# Sequential redesign of a minibinder against an IraD/Gp25-like domain

The target was an IraD/Gp25-like domain-containing protein, of which the chain below may be one domain.

Target sequence: MKNDYATSVYWQPALNRPGERVSGLADIAQSMRIILGTPCGADLHRPDFGSNLYRYLDMPTEQAIPHVVRETVDALRRWEPRMQLLEVKPRAEAEHLWLRIRWQPITDGAPQMTEVAWR

Starting binder, a minibinder of 86 residues: SDENWEKFNELLEELDEVKREMEELVPQGKDGGVEMLKKKFEELKEKLYQLIFELFPNGDGDEEMADIFAATIDSFIEEIEELYRD

Modelled complex:
């Protein structure tokens, strides 16, 4: 069985990465998704890593929003120091809740926007 | 303090309702209805900013958190203002 196709499984990061800044921005955005999507305690080697967003899954949306914004800010400030948060805007879309996060790298980068599915 | 956060969320729901009504009336050129919604919108806006001041005086002065909430409110307001700025 030939499975050397796996080399093409690696995405083509260089095609739309003209410089290291683009790579660094994508890495920060990925880190933010991992932090917010990892319940605290799920990483046994780092039990405080992640976020407590999961605590609000059963809360009515109108009550959850301030908690979700606050927890997002707290988790990202703790675990992703390479960026400065500018805005956390929750958006409800049918049964889903998304977080639209505006941020900028602490270097001299332009503002960025990352959407994270939460519920 | 929980009562203030519940009030905050209620104001956000009212703001969203104003947005939906604006989206319906503005394209129809119903100037009277739009002016009534603008008045309600200005009242909600004033209440939301006032409530931010009440939500963040509780001791430790987390200015970054207050700034983030203010920016989030600014974004919702801008979406509504864009509906009738033309």
């Amino acid at each position: 069985m030939k499975n050397d196709y796996a080399t093409s499984v690696y995405w083509q990061p260089a095609l739309n990465r003209p410089g290291e800044r683009v790579s660094g921005l994508a890495d920060i955005a990925q880190s933010m998704r991992i932090i917010l999507g990892t319940p605290c305690g799920a990483d046994l080697h780092r039990p405080d890593f992640g976020s407590n967003l999961y605590r609000y899954l059963d809360m009515p949306t109108e009550q959850a929003i301030p908690h979700v914004v606050r927890e997002t800010v707290d988790a990202l400030r703790r675990w992703e120091p390479r960026m400065q948060l500018l805005e956390v805007k929750p958006r409800a879309e049918a049964e889903h809740l998304w977080l639209r996060i505006r941020w900028q790298p602490i270097t001299d980068g332009a503002p960025q926007m990352t959407e994270v599915a939460w519920r | 303090s929980d009562e203030n956060w519940e009030k905050f969320n209620e104001l956000l729901e009212e703001l969203d309702e104003v947005k939906r009504e604006m989206e319906e009336l503005v394209p129809q050129g119903k100037d009277g209805g739009v002016e009534m919604l603008k008045k309600k919108f200005e009242e909600l806006k004033e209440k939301l900013y006032q409530l931010i001041f009440e939500l963040f005086p509780n001791g430790d002065g987390d200015e970054e958190m207050a700034d983030i909430f203010a920016a989030t409110i600014d974004s919702f307001i801008e979406e509504i203002e864009e509906l009738y700025r033309d």

Every structure and every outcome described here was computed, not measured.

## 1. N9S + D16Y

The first round made two edits in the binder's helix 1, N9S + D16Y, and the result was far superior to the start by the score. It became the running best. The starting design had no dependable placement on the target, so its contacts could not be compared. In the new model, Ser9 lay against the target's Gln63, and Tyr16 against its Glu62 and Ile65. Losing the negative charge of Asp16 close to Glu62 probably helped, though the two edits were not separated.

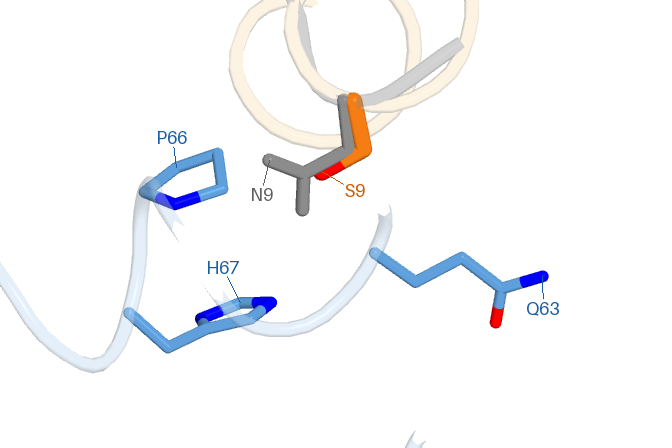
Close-up of N9S, with the old binder laid onto the new pose: old side chain gray, new one orange, and the target's Gln63, Pro66 and His67 blue. Each close-up shows one of several predicted models, with close polar atoms joined by dashes; the text counts only contacts that most of the models share.

## 2. Y16N + A71N + S75D

This round combined Y16N in helix 1 with A71N + S75D in helix 3. It was predicted to bind more weakly, and the running best stayed. Asn16 gained a hydrogen bond to the target's Glu62 but lost Tyr16's contact with Ile65. Position 71 kept its marginal contact with Leu86 and Glu87. Ser75 had hydrogen-bonded to Glu87 and Lys89; Asp75 formed a salt bridge with Lys89 but also brought a negative charge near Glu87, a likely source of repulsion.

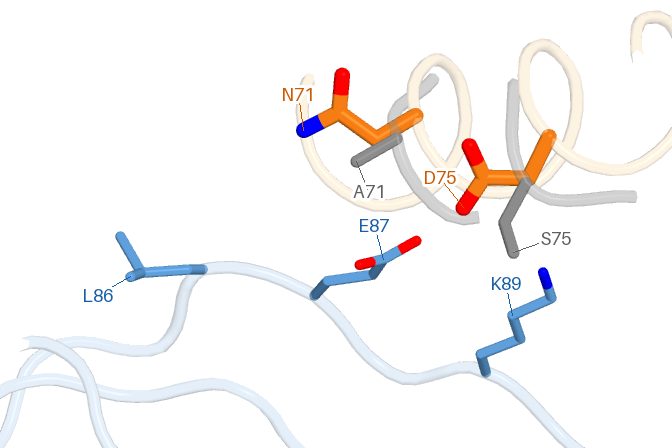
Close-up of S75D + A71N, with the target's Leu86, Glu87 and Lys89.

## 3. M65Q + F69L

Two helix 3 edits, M65Q + F69L, were tried next, and the calculation disfavored the pair. The running best was retained. Met65 had rested on the target's Arg70 and Val73, whereas Gln65 reached Arg77 instead. Phe69 had covered Pro66, Val69 and Arg70; Leu69 held no lasting contact. Elsewhere, Asp2 gained a salt bridge with Arg70, while Trp5 lost Pro66 and Ile68 lost Val88. The smaller Leu probably left part of the nonpolar surface uncovered.

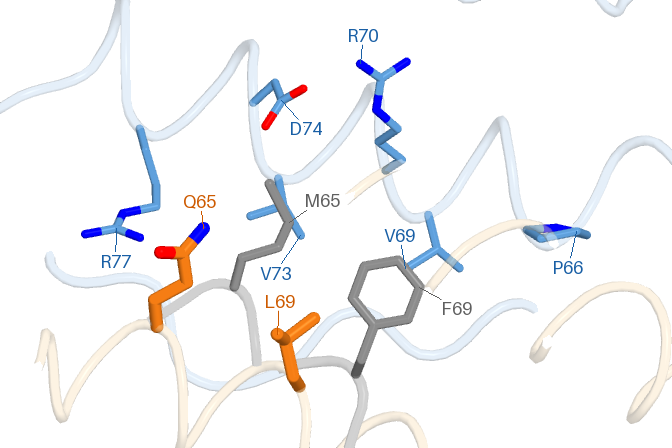
Close-up of M65Q + F69L, with the target's Pro66, Val69, Arg70, Val73, Asp74 and Arg77.

## 4. Y16M + F69L

F69L returned, this time with Y16M in helix 1. The pair scored about level with the running best, which was not replaced. Met16 kept contact with the target's Glu62 but not with Ile65, and Leu69 kept Val69 but not Pro66 or Arg70. Contacts shrank at both positions without a clear predicted loss, perhaps because both new side chains were still nonpolar.

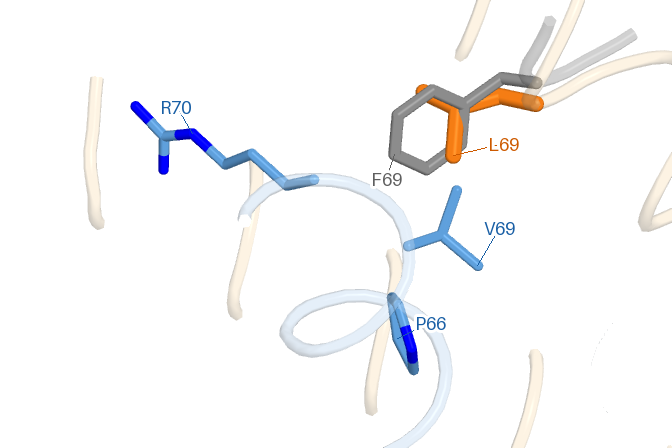
Close-up of F69L, with the target's Pro66, Val69 and Arg70.

## 5. S9D + A71S + T72A

Here S9D in helix 1 was joined by A71S + T72A in helix 3, and the variant was far inferior by the score. It was set aside. The model no longer placed the binder dependably, so only the old contacts can be discussed. Ser9 had lain against the target's Gln63, Ala71 had grazed Leu86 and Glu87, and Thr72's side chain had hydrogen-bonded to the backbone of Val88. Ala cannot make that last bond with its side chain, which may have contributed.

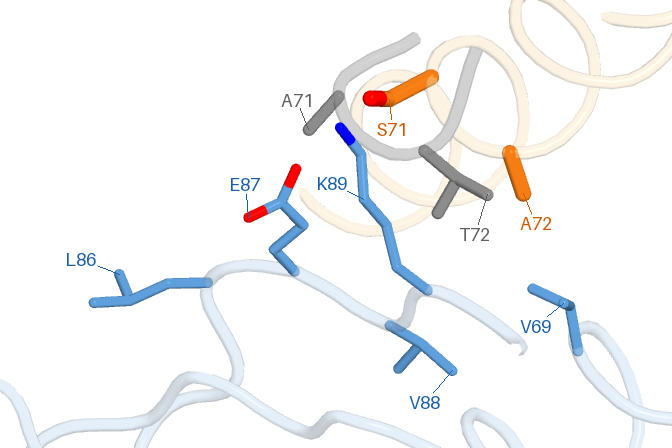
Close-up of T72A + A71S, with the target's Val69, Leu86, Glu87, Val88 and Lys89.

## 6. I68T + S75Q + E79D

Round 6 placed three edits along helix 3: I68T + S75Q + E79D. A large predicted loss followed, and the running best was unchanged. Ile68 had sat among the target's Val73, Leu85, Leu86 and Val88; Ser75 had hydrogen-bonded to Glu87 and Lys89; and Glu79 had formed a salt bridge with Lys89. With no trustworthy new pose, the share of each edit is unknown. The more polar Thr was probably a poorer match for that nonpolar patch.

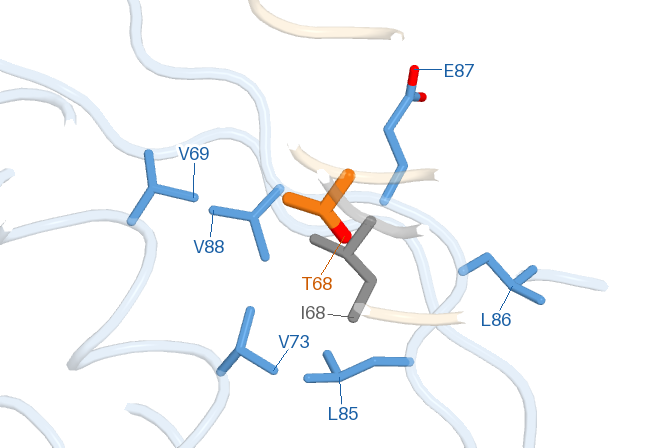
Close-up of I68T, with the target's Val69, Val73, Leu85, Leu86, Glu87 and Val88.

## 7. L12Y + E64R + M65Q

With L12Y in helix 1 and E64R + M65Q in helix 3, the design underperformed the running best by a wide margin in silico and was dropped. Leu12 had touched the target's Ile65 and Pro66, Glu64 had formed a salt bridge with Arg77, and Met65 had covered Arg70 and Val73. The new binding pose was unresolved. Arg64 would have set like charge against Arg77, a plausible contributor to the loss.

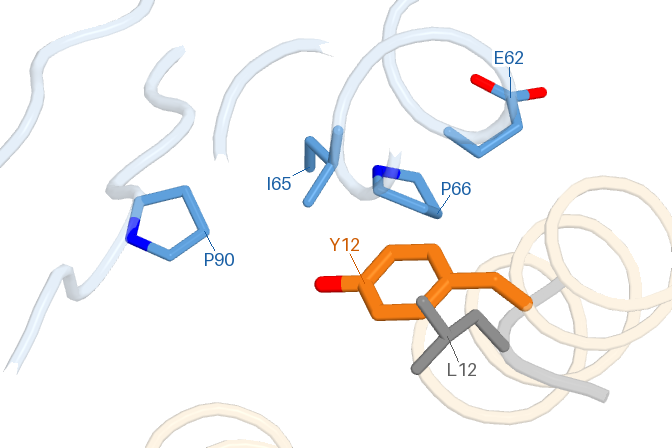
Close-up of L12Y, with the target's Glu62, Ile65, Pro66 and Pro90.

## 8. F8I + E13K

Both edits of this round, F8I + E13K, fell in helix 1. The score barely distinguished the result from the running best, which was kept. Ile8 held Phe8's contact with the target's Pro66, as a nonpolar replacement might be expected to do. Glu13 had only grazed Glu62 and Gln63, while Lys13 lay against Gln63. In exchange, the binder's Arg20 lost its salt bridge with Glu62, and Phe69 lost Arg70.

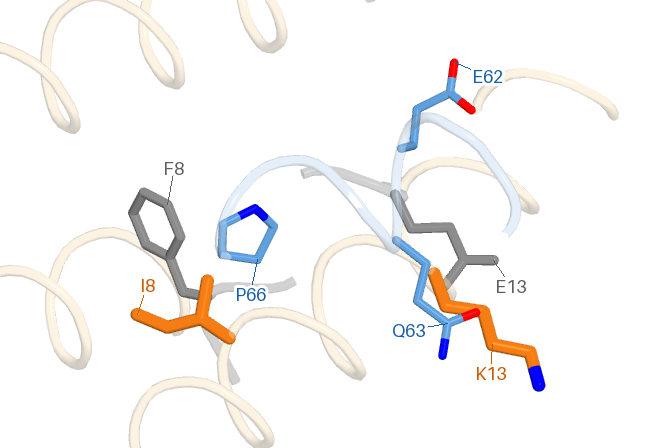
Close-up of E13K + F8I, with the target's Glu62, Gln63 and Pro66.

## 9. E13K + F41L + G59K

E13K was tried again, now with F41L in helix 2 and G59K in a loop. This combination was favored by the calculation and became the running best. Lys13 lay against the target's Glu62, where opposite charges probably suit each other better than the former Glu-Glu pairing. Trp5 gained His67, although Arg20 again lost its salt bridge with Glu62. Positions 41 and 59 had no lasting target contact before or after, so the contacts do not show what those edits contributed.

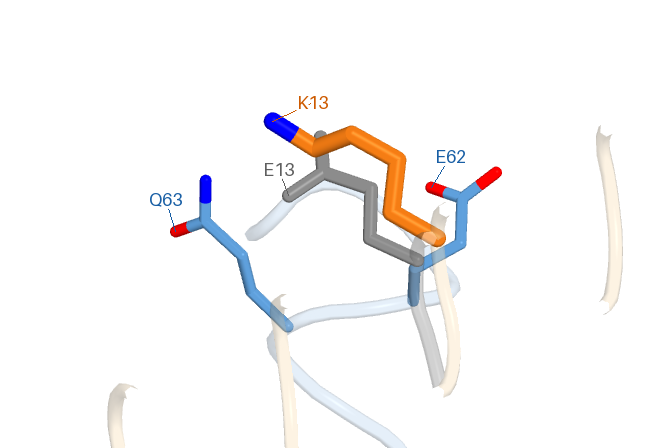
Close-up of E13K, with the target's Glu62 and Gln63.

## 10. M65Q + S75Y

Round 10 paired M65Q + S75Y in helix 3 and was predicted to bind much more weakly. The running best stood. Met65 had covered the target's Arg70 and Val73. Ser75 had hydrogen-bonded to Glu87 and Lys89, with its own backbone also bonding to Lys89. No reliable pose emerged for the variant. The much bulkier Tyr may not have fitted where Ser had been, but M65Q could equally have been responsible.

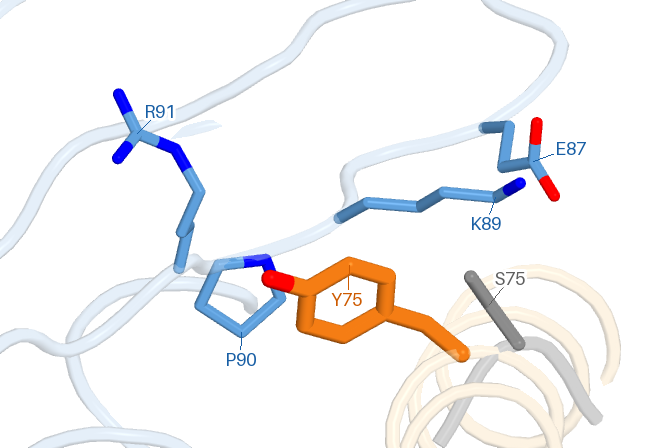
Close-up of S75Y, with the target's Glu87, Lys89, Pro90 and Arg91.

## 11. L12D + F76L

L12D in helix 1 and F76L in helix 3 together proved far inferior by the score, and neither was carried forward. Leu12 had touched the target's Ile65 and Pro66, and Phe76 had lain against Lys89 and Pro90. The variant's placement was too uncertain to read new contacts. A charged Asp was probably a poor substitute for Leu beside nonpolar residues.

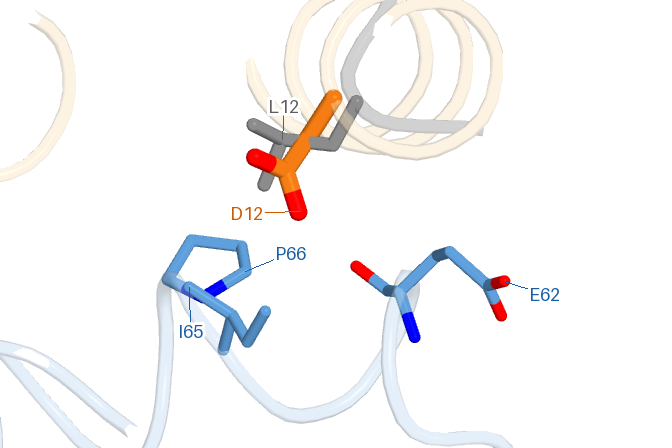
Close-up of L12D, with the variant laid onto the earlier design's pose and the target's Glu62, Ile65 and Pro66.

## 12. W5F + F76Y

This round exchanged one aromatic residue for another at each end of the binder, W5F + F76Y. It outperformed its predecessor in silico and became the running best. Phe5 kept Trp5's contacts with the target's Pro66, His67 and Arg70. Tyr76 kept Lys89, added Ile65, and made a side-chain hydrogen bond to the backbone of Pro90. Leu12 lost Pro66. Tyr's added polar group probably helped, though W5F was not tested apart from it.

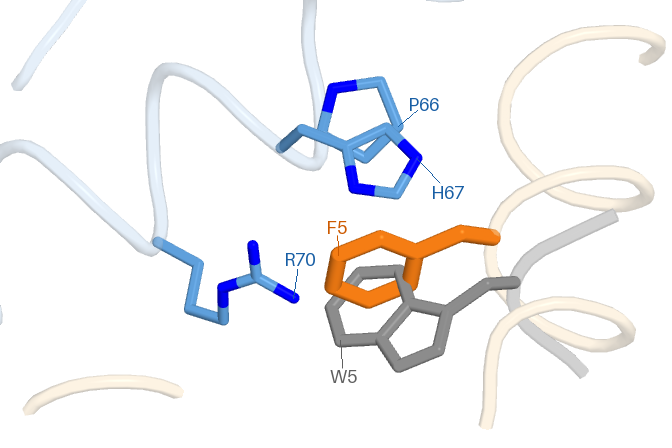
Close-up of W5F, with the target's Pro66, His67 and Arg70.

## 13. Y16R + I68N + T72M

Y16R in helix 1 was combined with I68N + T72M in helix 3, and a large predicted loss resulted. The running best remained. Arg16 formed a salt bridge with the target's Glu62, which Tyr16 had only grazed. Asn68 gained a hydrogen bond to the backbone of Val88 but gave up Leu85 and Leu86. Met72 lost Thr72's bond to that same backbone while touching Ile65, Val69 and Pro90. The binder's Asp62 also lost its salt bridge with Arg77. Polar Asn probably suited the nonpolar patch poorly.

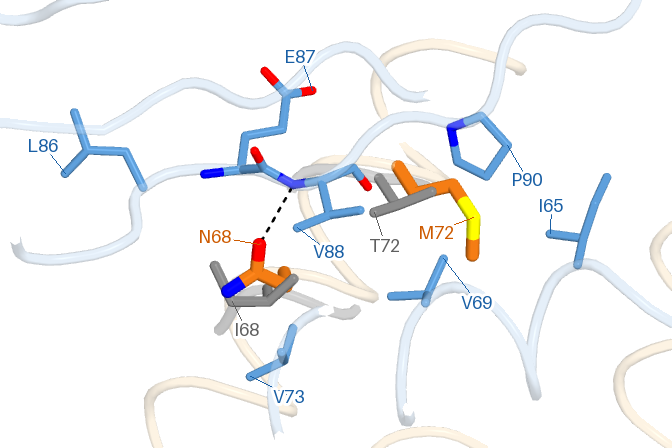
Close-up of I68N + T72M, with the target's Ile65, Val69, Val73, Leu86, Glu87, Val88 and Pro90.

## 14. L12M + M65E + T72G

L12M in helix 1, with M65E + T72G in helix 3, was strongly disfavored by the calculation, so the running best held. Leu12 had touched the target's Ile65, Met65 had covered Arg70 and Val73, and Thr72 had hydrogen-bonded to the backbone of Val88. No firm pose replaced these contacts. Gly has no side chain with which to restore the Thr72 bond, one possible reason among the three edits.

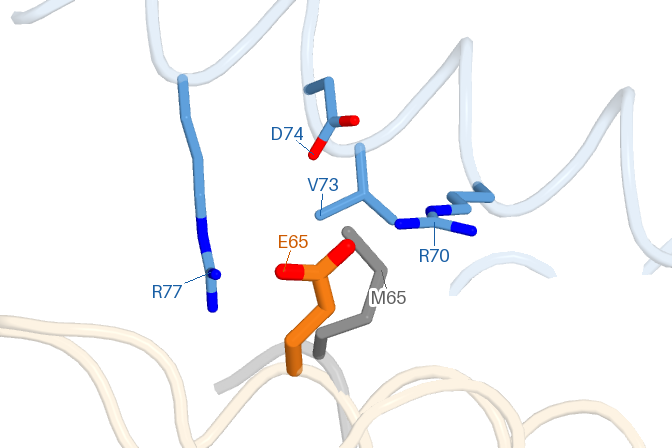
Close-up of M65E, with the target's Arg70, Val73, Asp74 and Arg77.

## 15. F5W + S9N

Round 15 returned two helix 1 positions to their starting residues, F5W + S9N, and was far inferior by the score. Neither edit was kept. Trp5 retained the target's Pro66 and Arg70 but lost His67. Ser9's side chain had bonded to the backbone of Glu62 and Gln63; Asn9 lost those bonds and made only slight contact nearby. Leu12 regained Pro66, while Asp62 lost its salt bridge with Arg77. The larger Asn was probably a poorer fit than Ser.

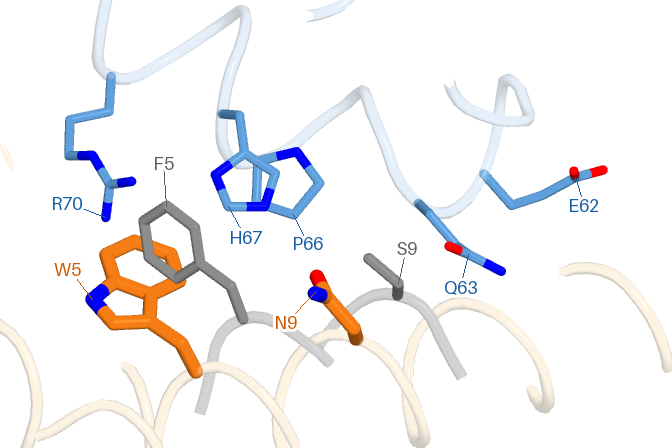
Close-up of F5W + S9N, with the target's Glu62, Gln63, Pro66, His67 and Arg70.

## 16. D2E + L44I + T72G

D2E in helix 1, L44I in helix 2 and T72G in helix 3 brought a large predicted loss, leaving the running best in place. Asp2 and Leu44 had no lasting target contact, whereas Thr72 had bonded to the backbone of the target's Val88. The variant's pose was not dependable. Removing Thr72's side chain is the edit most readily linked to the interface, but the others were not excluded.

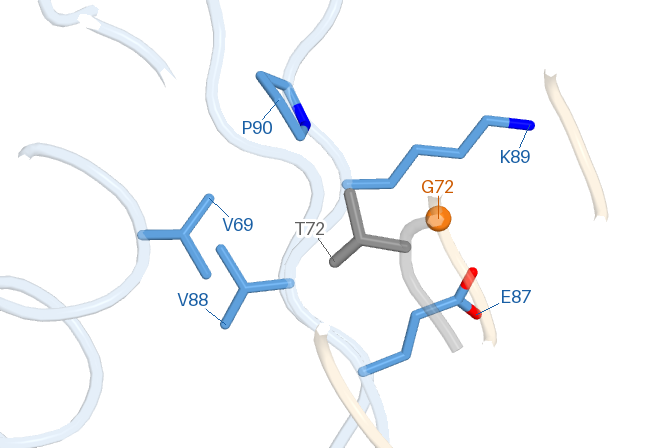
Close-up of T72G, with the target's Val69, Glu87, Val88, Lys89 and Pro90.

## 17. F8V + L44I + T72G

L44I + T72G appeared again, now with F8V in helix 1, and the design was far weaker by prediction than the running best. It was not adopted. Phe8 had rested on the target's Pro66, and Thr72 had again supplied the bond to Val88's backbone. No settled pose was available. The loss of that bond probably mattered here too, while the smaller Val may also have covered Pro66 less well.

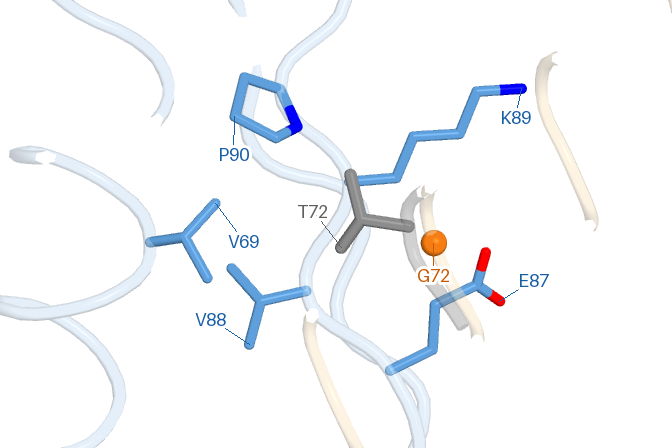
Close-up of T72G, with the variant laid onto the earlier design's pose and the target's Val69, Glu87, Val88, Lys89 and Pro90.

The best design of the run was therefore the one from round 12, far superior to the start by the score.

Final design: SDENFEKFSELLKELYEVKREMEELVPQGKDGGVEMLKKKLEELKEKLYQLIFELFPNKDGDEEMADIFAATIDSYIEEIEELYRD

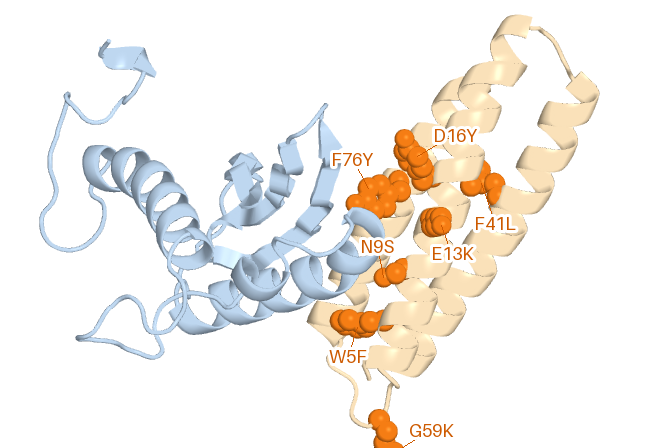
The whole final complex, target pale blue and binder pale orange, with the side chains that differ from the start as orange spheres.

## What this target wants from a binder

The predictions favor a binder whose helices 1 and 3 carry the interface. In helix 1, they favor an aromatic residue at position 5, over the target's Pro66, His67 and Arg70, and a nonpolar one at 8. Small, polar Ser suits position 9, where Asp and Asn both appeared in far weaker-scoring combinations. Leu is the safest choice at 12. Lys at 13 suits the acidic Glu62, while position 16 tolerated Met but gained nothing clear from a polar replacement.

In helix 3, the predictions favor nonpolar Met65 and Ile68 against the target's Arg70, Val73, Leu85, Leu86 and Val88. Phe69 adds cover, though Leu there was once nearly neutral. Thr72 deserves particular care: every combination that replaced it scored far worse, whether with Ala, Gly or Met. Ser75 and Tyr76 suit the edge formed by Glu87, Lys89 and Pro90, and acidic residues at 62, 64 and 79 pair with Arg77 or Lys89.

What the predictions advise against is polar or charged side chains facing the nonpolar patch, positive charge facing Arg77, and bulk at position 75. Most of these lessons come from edits made together, so they remain likely preferences, not isolated effects.